# Designing a minibinder against an Asp23/Gls24 family protein

The binder covers a surface made of an exposed β-strand, a neighbouring helix and the loops beside them. This surface belongs to an Asp23/Gls24 family envelope stress response protein from Bacillota, and it mixes hydrophobic side chains with polar amides. Nothing here is measured in a laboratory: the structures are computed, and so is the outcome of each variant.

Target sequence: MSKEILNELNSGTVHITEEVLISIATVETSRIQGVSVIPAGVVELFSTKHLNRDIEVNIDENNVYMTIKVSVEYGINLIKVSQEIQNSVKERIETMTGLNVNEINVIISNVVVPKEVKENSK

Starting binder, 94 residues: SDVEALERLIEYLREKIESVENSDDVPINFFFAARRRGDRFILEVGFDLEDGSTEAAEAELPDPDSPEVIALAAEISALADELREAIRRKRRRQ

Structure prediction before any mutation:
Amino acid sequence: MSKEILNELNSGTVHITEEVLISIATVETSRIQGVSVIPAGVVELFSTKHLNRDIEVNIDENNVYMTIKVSVEYGINLIKVSQEIQNSVKERIETMTGLNVNEINVIISNVVVPKEVKENSK
Amino acid sequence: SDVEALERLIEYLREKIESVENSDDVPINFFFAARRRGDRFILEVGFDLEDGSTEAAEAELPDPDSPEVIALAAEISALADELREAIRRKRRRQ
């Protein structure tokens, strides 16, 4: 368990790392039905990348700027689910860290097709 | 109006679906982005092209509680899914 989250305490933003914010966003996004952090996570596992490369974070003083790449199930309203992700992640980060989320973007670059999981390459 | 912007995005998506089906110039990747900056919500649909550039169309989201906006948003989502599948299908054949 990361001590930075548990010992937030009086230290201010210097002790909150991008990894902490990425972890919060990952968990919160994964709770939303029909949404997962992008399947490139499978590629990242094999290529020794972290799943957190699907989430980009920049912290400027007390302001957080975040971009989250996700996969969604076919048939889900992309606009509505994106707003749900944005609201949920922003609220959780601000509650847990006291930082201000100035910008939060959701990019849907993959949709899971229900008719049988496509195949891979030929 | 804001509704007009959403309708133009719908037209753009429909034209792109047709273009992908009828052309050998298929975009490398398709993305849908919902950007939130303060109280502004912007929808972006785009493609990464082989020359490294990005083609995109965007519309600011108007009142989300409007029934017309809800219907347009659902249509945009359905078209984006259809376009993504068309691109995947086309690239698998090349």
């Amino acid at each position: 368990m990361s001590k930075e989250i548990l010992n937030e305490l009086n230290s201010g933003t210097v002790h909150i790392t991008e990894e902490v914010l990425i972890s919060i966003a990952t968990v919160e996004t994964s709770r939303i039905q029909g949404v997962s952090v992008i399947p490139a996570g499978v590629v990242e596992l094999f290529s020794t990348k972290h799943l957190n490369r699907d989430i980009e974070v920049n912290i400027d003083e007390n302001n957080v700027y975040m971009t989250i790449k996700v996969s969604v199930e076919y048939g889900i309203n992309l606009i509505k689910v994106s707003q749900e992700i944005q609201n949920s992640v922003k609220e959780r980060i601000e509650t847990m860290t006291g930082l201000n989320v100035n910008e939060i973007n959701v990019i849907i670059s993959n949709v899971v097709v229900p008719k049988e999981v496509k195949e891979n390459s030929k | 109006s804001d509704v007009e912007a959403l309708e133009r995005l719908i037209e753009y998506l429909r034209e792109k679906i047709e273009s992908v089906e009828n052309s050998d110039d298929v975009p490398i990747n398709f993305f849908f982005a919902a950007r939130r900056r303060g109280d502004r919500f912007i929808l972006e649909v785009g493609f990464d092209l082989e020359d490294g550039s990005t083609e995109a169309a965007e519309a600011e989201l108007p009142d989300p509680d409007s029934p017309e906006v809800i219907a347009l948003a659902a249509e945009i989502s359905a078209l984006a899914d259809e376009l993504r599948e068309a691109i995947r299908r086309k690239r698998r054949r090349q």

The binder's first strand pairs with the target strand, with Phe32, Ala34 and Arg36 forming backbone hydrogen bonds to target Ile108, Val106 and Ile104. Its second strand and second helix meet target Ile79, and that helix continues toward target Val111. Each variant is built on and compared with the working design, the best so far. Residues are the binder's unless marked as the target's.

## Variant 1

With A33L, R36Q and A73V, the design is expected to be a much weaker binder. The complex cannot be modelled reliably, so only the old contacts offer clues. On the first strand, Ala33 grazes target Val106 and Ile107, while Arg36 lies along target Gln86, Lys90 and Ile104 and hydrogen-bonds to target Asn87. Ala73, on the second helix, rests against target Ile79. Crowding at the alanines or the loss of arginine's reach could be responsible.

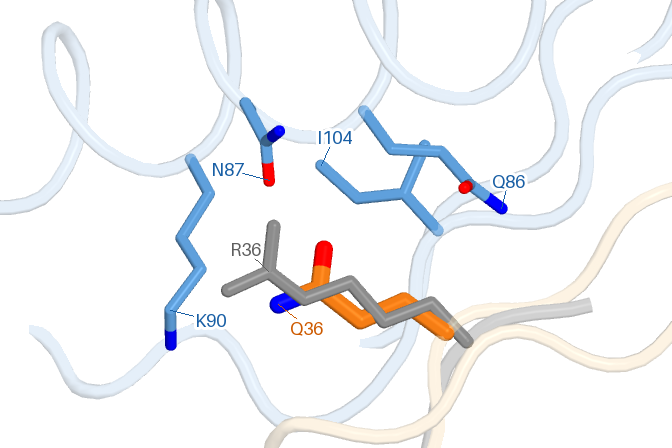
R36Q beside target Gln86, Asn87, Lys90 and Ile104, with the old side chain gray, the new one orange and target residues blue. Dashes in these pictures mark polar contacts in a single prediction; the discussion ignores those that don't recur across predictions.

## Variant 2

A34Y and S77H give what is expected to be a weaker binder. Tyr34 keeps the alanine's backbone bonds and reaches target Leu78, Ile79, Ser82 and Ile108, but Phe32 loses target Ile79. On the second helix, His77 lacks the serine's hydrogen bond to the backbone of target Leu78. The added ring may displace existing packing while the histidine gives up a useful polar anchor.

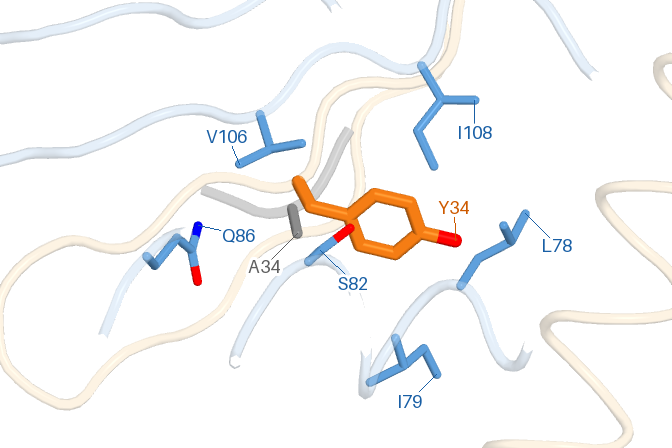
A34Y with target Leu78, Ile79, Ser82, Gln86, Val106 and Ile108.

## Variant 3

The variant carrying F41E, L43H and R92M is also expected to bind more weakly. On the second strand, Glu41 only brushes target Gln83 and Gln86, as the phenylalanine does, and His43 replaces leucine against target Ile79. Position 92 stays off the interface. Ile76 loses its hold on target Ile79, and polar groups plausibly suit this hydrophobic neighbourhood poorly.

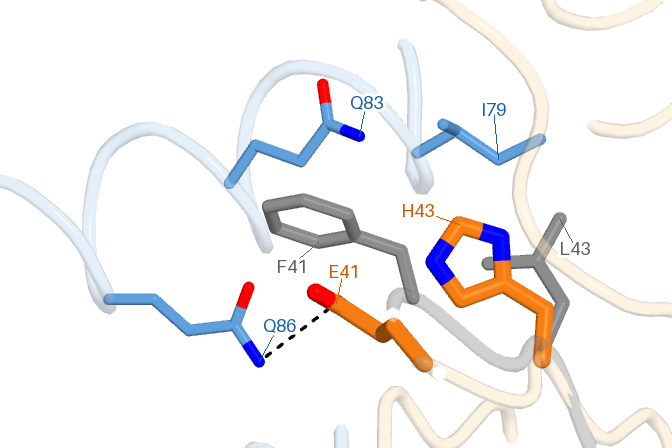
F41E and L43H near target Ile79, Gln83 and Gln86.

## Variant 4

L43A with D81A is expected to make a stronger binder. Ala43 touches target Ile79 more lightly than leucine does, while Ala81, on the second helix, settles against target Tyr74, which aspartate only skims. Pro64 and Asp65 now engage target Gln83, and Arg84 bonds to the backbone of target Val111. Smaller side chains may let the binder seat differently, although neither edit can be credited alone. Both enter the working design.

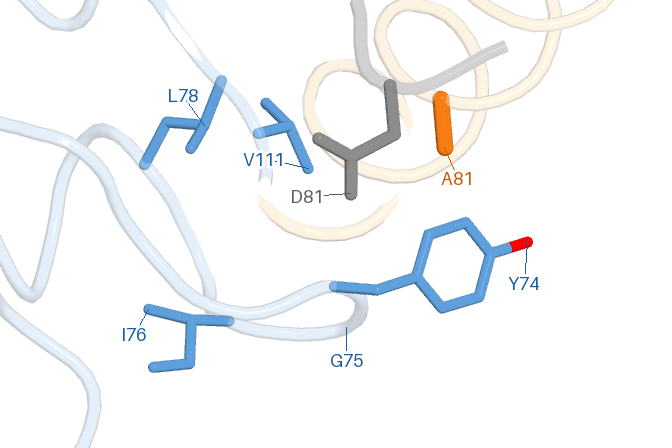
D81A among target Tyr74, Gly75, Ile76, Leu78 and Val111.

## Variant 5

After N29L and A80M, a much weaker binder is expected. Position 29, on the first strand, goes from no lasting contact to touching target Phe46, outside the main site. Met80, on the second helix, only grazes target Leu78, Ile108 and Val111 despite its length. Arg36 and Gly38 lose backbone bonds to target Asn105 and Asn102, suggesting a shift that loosens one end of the strand pairing.

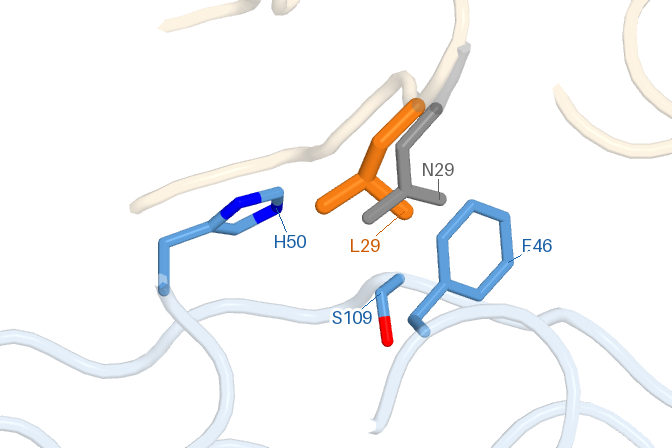
N29L with target Phe46, His50 and Ser109, the old binder laid onto the new pose.

## Variant 6

Combining F32L and A73T is expected to weaken binding sharply. No dependable arrangement of the complex emerges. In the working design, the ring of Phe32 covers target Leu78, Ile79 and Ile108, bridging helix and strand. Leucine may cover that patch less fully, and a branched threonine may not fit where Ala73 meets target Ile79.

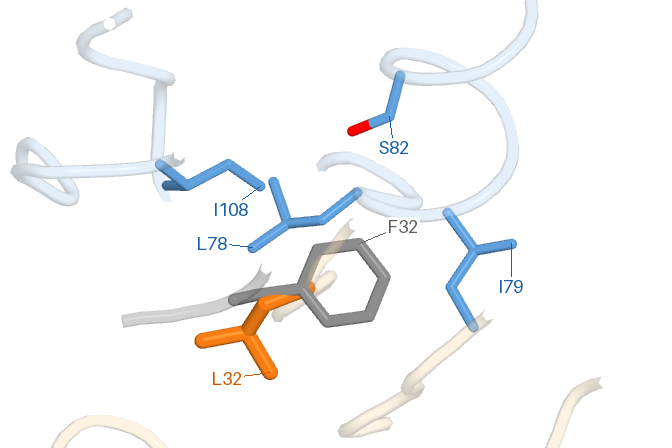
F32L beside target Leu78, Ile79, Ser82 and Ile108.

## Variant 7

F31M and R36K yield an expected weaker binder. Met31, on the first strand, gains packing against target Ile107, where phenylalanine makes only light contacts nearby. Lys36 keeps the positive charge but loses the arginine's bonds to target Asn87, Ile104 and Asn105, and Gly38 releases target Asn102. Charge alone may not replace arginine's broad, hydrogen-bonding guanidinium group.

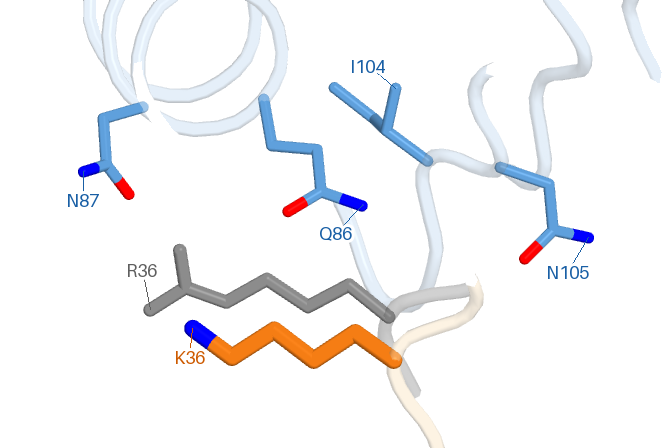
R36K with target Gln86, Asn87, Ile104 and Asn105.

## Variant 8

With I28K, F30W and F32A, all on the first strand, the expectation is a far weaker binder. Its placement on the target becomes uncertain. Ile28 has no regular partner and Phe30 only brushes target Ile108 and Ser109. The likeliest cause is therefore the removal of the Phe32 ring from target Leu78, Ile79 and Ile108, though the edits are not separated.

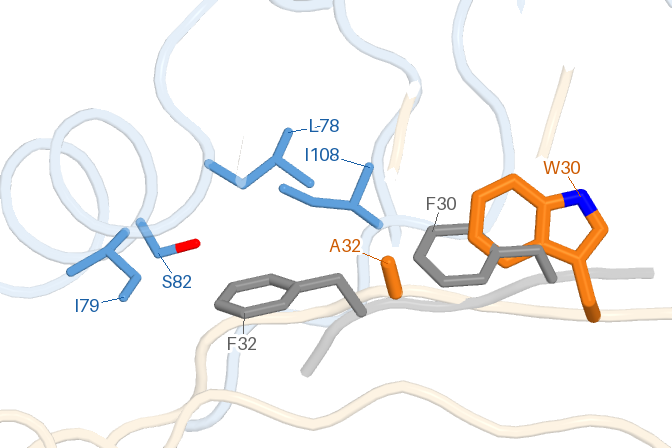
F32A and F30W near target Leu78, Ile79, Ser82 and Ile108, the variant laid onto the earlier design's pose.

## Variant 9

The edits F31L, A33L and A73M are expected to produce a much weaker binder. Again there is no trustworthy model of the complex. Phe31 and Ala33 only skim the target strand, while Ala73 sits against target Ile79. As in variant 1, both alanines grow, so lack of room at either is a reasonable inference.

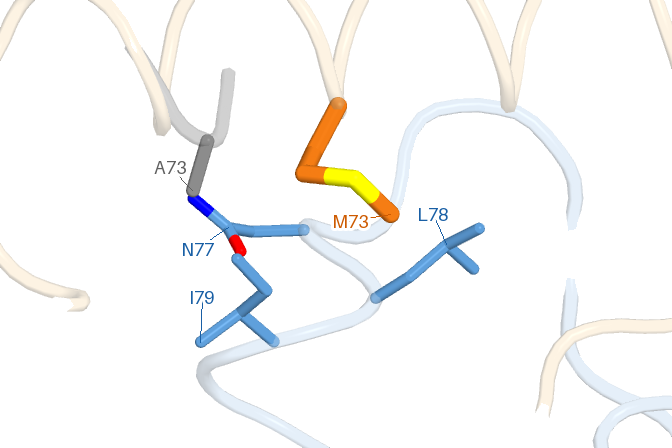
A73M beside target Asn77, Leu78 and Ile79.

## Variant 10

N29M, F30W and I76E together are expected to give a stronger binder. Trp30 spreads over target Leu78, Ile108, Ser109 and Val111, a patch that phenylalanine hardly reaches. Met29 stays clear of the target, and Glu76, on the second helix, touches target Ile79 as lightly as isoleucine does. The broad indole is the most apparent explanation, which also suggests that it is not the problem in variant 8. All three edits are carried forward.

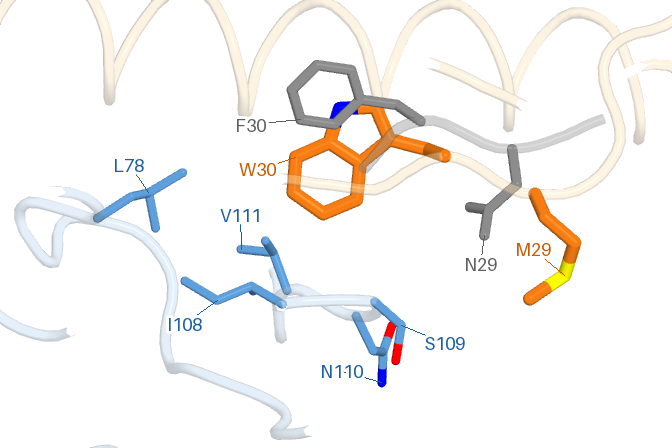
F30W and N29M with target Leu78, Ile108, Ser109, Asn110 and Val111.

## Variant 11

A much weaker binder is expected from L61I and E85Y. On the third strand, Leu61 contacts target Ile79, whereas Ile61, which branches closer to the backbone, does not. Position 85, on the second helix, has no persistent partner as either residue. Arg36 also loses packing with target Ile104 and a bond to target Asn105. These changes only partly explain so large an effect.

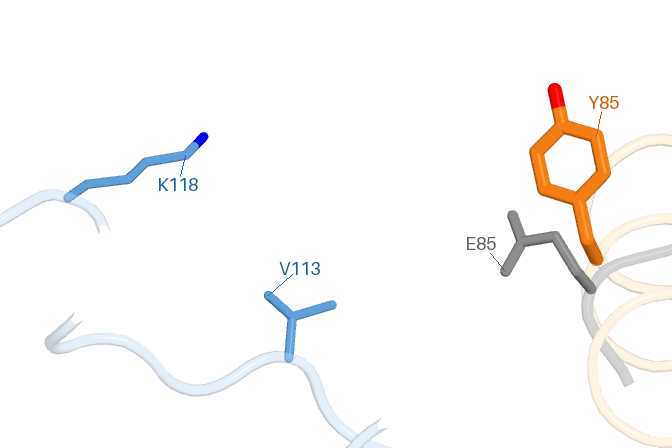
E85Y with target Val113 and Lys118.

## Variant 12

Introducing M29G and R84Q is expected to strengthen binding. Position 29 remains away from the target. Gln84, on the second helix, gives up the arginine's bond to target Asn110 but still touches target Val111 and bonds to its backbone. Leu6, Ile70 and Glu85 gain target Ile79, Asn77 and Val113, respectively, while Trp30 loses target Leu78 and Ile108. The shorter glutamine, or the flexible glycine, may allow a better overall fit. Both edits join the working design.

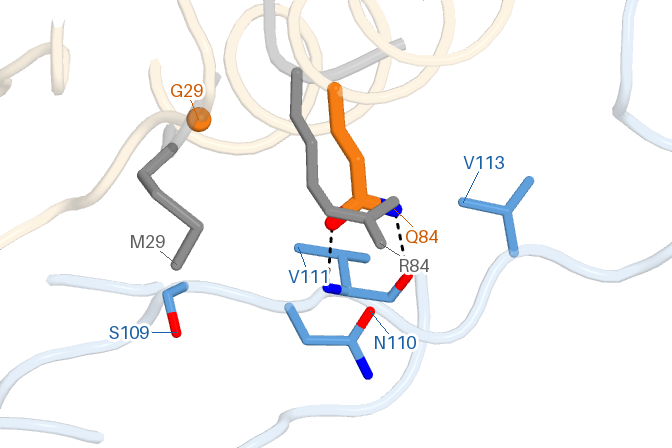
R84Q and M29G with target Ser109, Asn110, Val111 and Val113.

## Variant 13

With F32W, E76K and Q84I, the variant is expected to be a far weaker binder. Trp32 retains target Leu78 and Ile108 but loses Ile79 from the same patch, as does Ala43. Ile84 touches target Val111 but has no polar group to bond to its backbone. Position 76 remains marginal despite its reversed charge. Both an oversized ring and the missing bond could contribute.

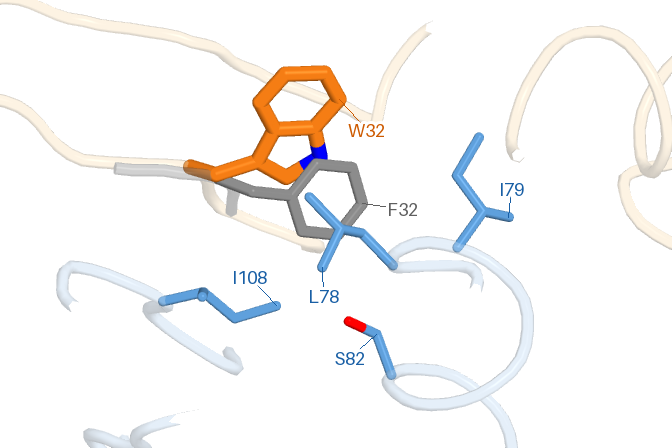
F32W beside target Leu78, Ile79, Ser82 and Ile108.

## Variant 14

A73V and Q84N lead to an expected much weaker binder. The partners cannot be placed together with confidence. Asparagine may be too short to reproduce the bond from Gln84 to target Val111. Valine also enlarges position 73 against target Ile79, and every enlargement there has accompanied an unreliable complex, though always alongside other edits.

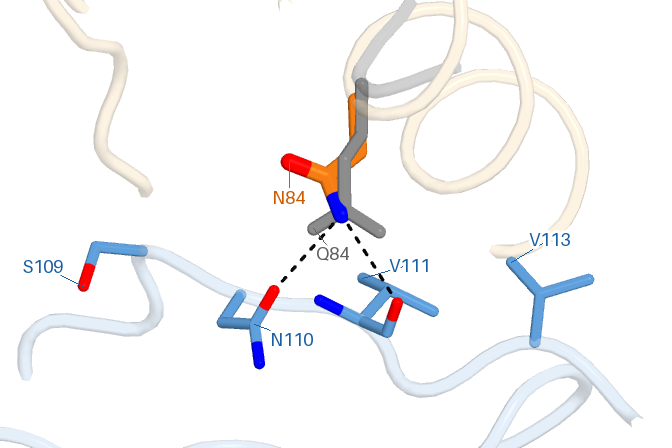
Q84N near target Ser109, Asn110, Val111 and Val113.

## Variant 15

Pairing S77T with Q84R is expected to make a much weaker binder. Thr77 keeps the serine's bond to target Leu78 and adds packing there and at target Asn77. Arg84 preserves the glutamine's contacts with target Val111. Elsewhere, Ala43, Glu85 and Arg88 lose target Ile79, Val113 and Asn110, respectively. The local contacts do not explain the decline, but the added bulk may shift the second helix.

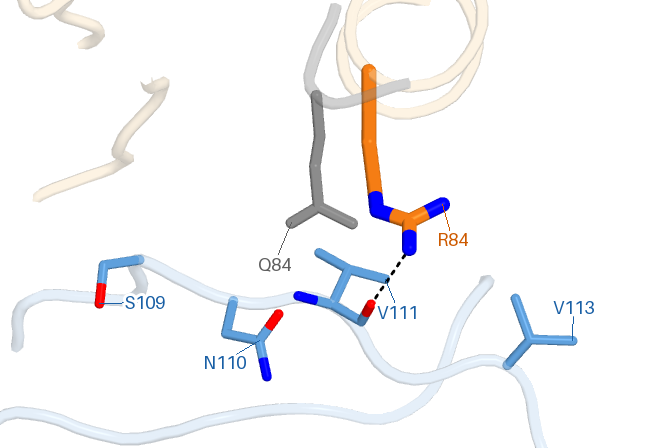
Q84R with target Ser109, Asn110, Val111 and Val113.

## Variant 16

F31S and A81D leave the expected binding about the same. Ser31 contacts target Ser109 in place of the phenylalanine's glancing contacts. Asp81 keeps target Tyr74 and exchanges packing with target Val111 for a bond to the backbone of target Gly75. Aspartate thus appears tolerable here, a caution against attributing the gain in variant 4 to removing its charge. The working design is unchanged.

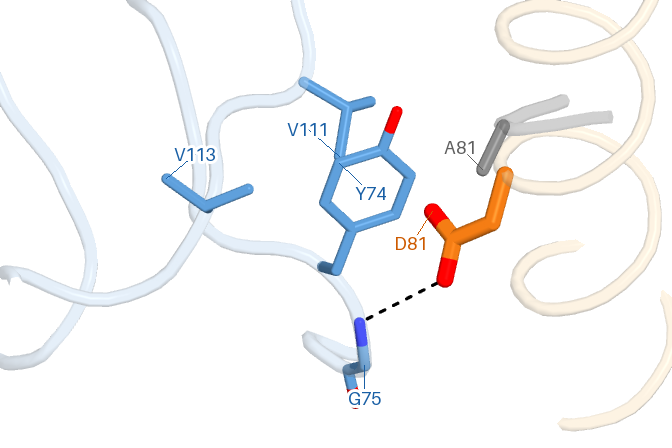
A81D with target Tyr74, Gly75, Val111 and Val113.

## Variant 17

With F31L and R88T, the variant is expected to be a comparable binder. Leu31 leans on target Ile107, while Thr88, on the second helix, loses the arginine's bond to target Asn110. Arg36 regains target Asn87 and Ile104, as in variants 13, 15 and 16, none of which improves on the working design. Leucine's tolerance here points toward the alanine edits as the difficulty in variant 9. Neither edit is kept.

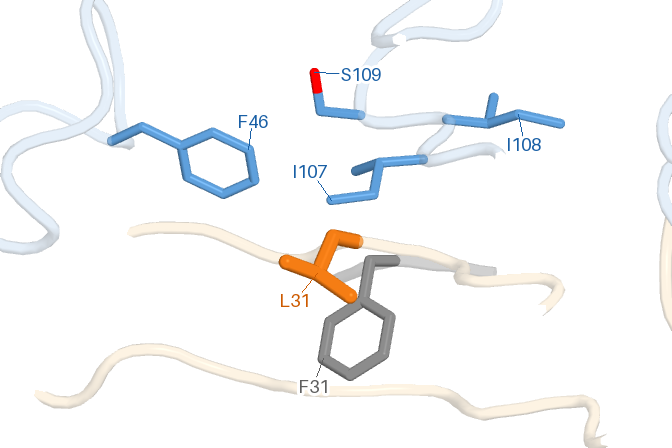
F31L near target Phe46, Ile107, Ile108 and Ser109.

## What the target wants from a binder

The best design is variant 12, which differs from the start by N29G, F30W, L43A, I76E, D81A and R84Q. Its interface is modelled with confidence, and it is expected to be a much stronger binder than the starting design.

Final binder: SDVEALERLIEYLREKIESVENSDDVPIGWFFAARRRGDRFIAEVGFDLEDGSTEAAEAELPDPDSPEVIALAAEESALAAELQEAIRRKRRRQ

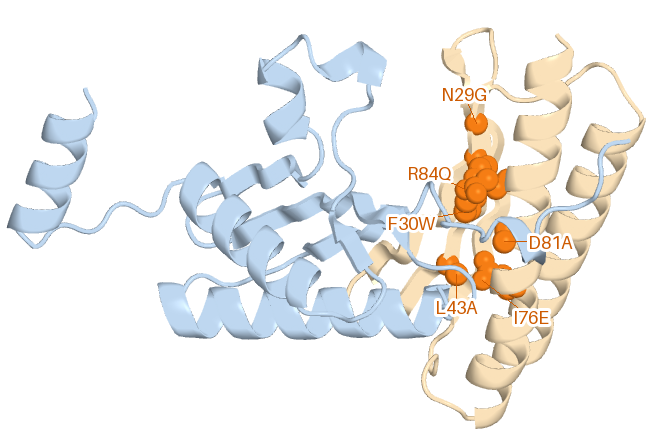
The final complex, with the target pale blue, the binder pale orange and side chains that differ from the start as orange spheres.

The predictions favor a strand that pairs with target Val106 and Ile108 through the backbones of Ala34 and Phe32. Phenylalanine at 32 covers target Leu78, Ile79 and Ile108, and tryptophan at 30 extends the coverage to target Ser109 and Val111. Arginine is favored at 36, near target Gln86, although its contacts vary.

Around target Ile79, the predictions favor compact nonpolar packing, with alanine at 43 and 73, Phe41 alongside and leucine kept at 61. The second helix is best served by short or moderate polar side chains that reach the target backbone: serine at 77 for target Leu78 and glutamine at 84 for target Val111. Positions 31, 81 and 88 appear more permissive.

Since every variant combines edits, these preferences remain inferences. The predictions argue against enlarging positions 33, 34, 73, 77 or 80, replacing Phe32 with a smaller or larger residue, or putting polar groups at 41 and 43.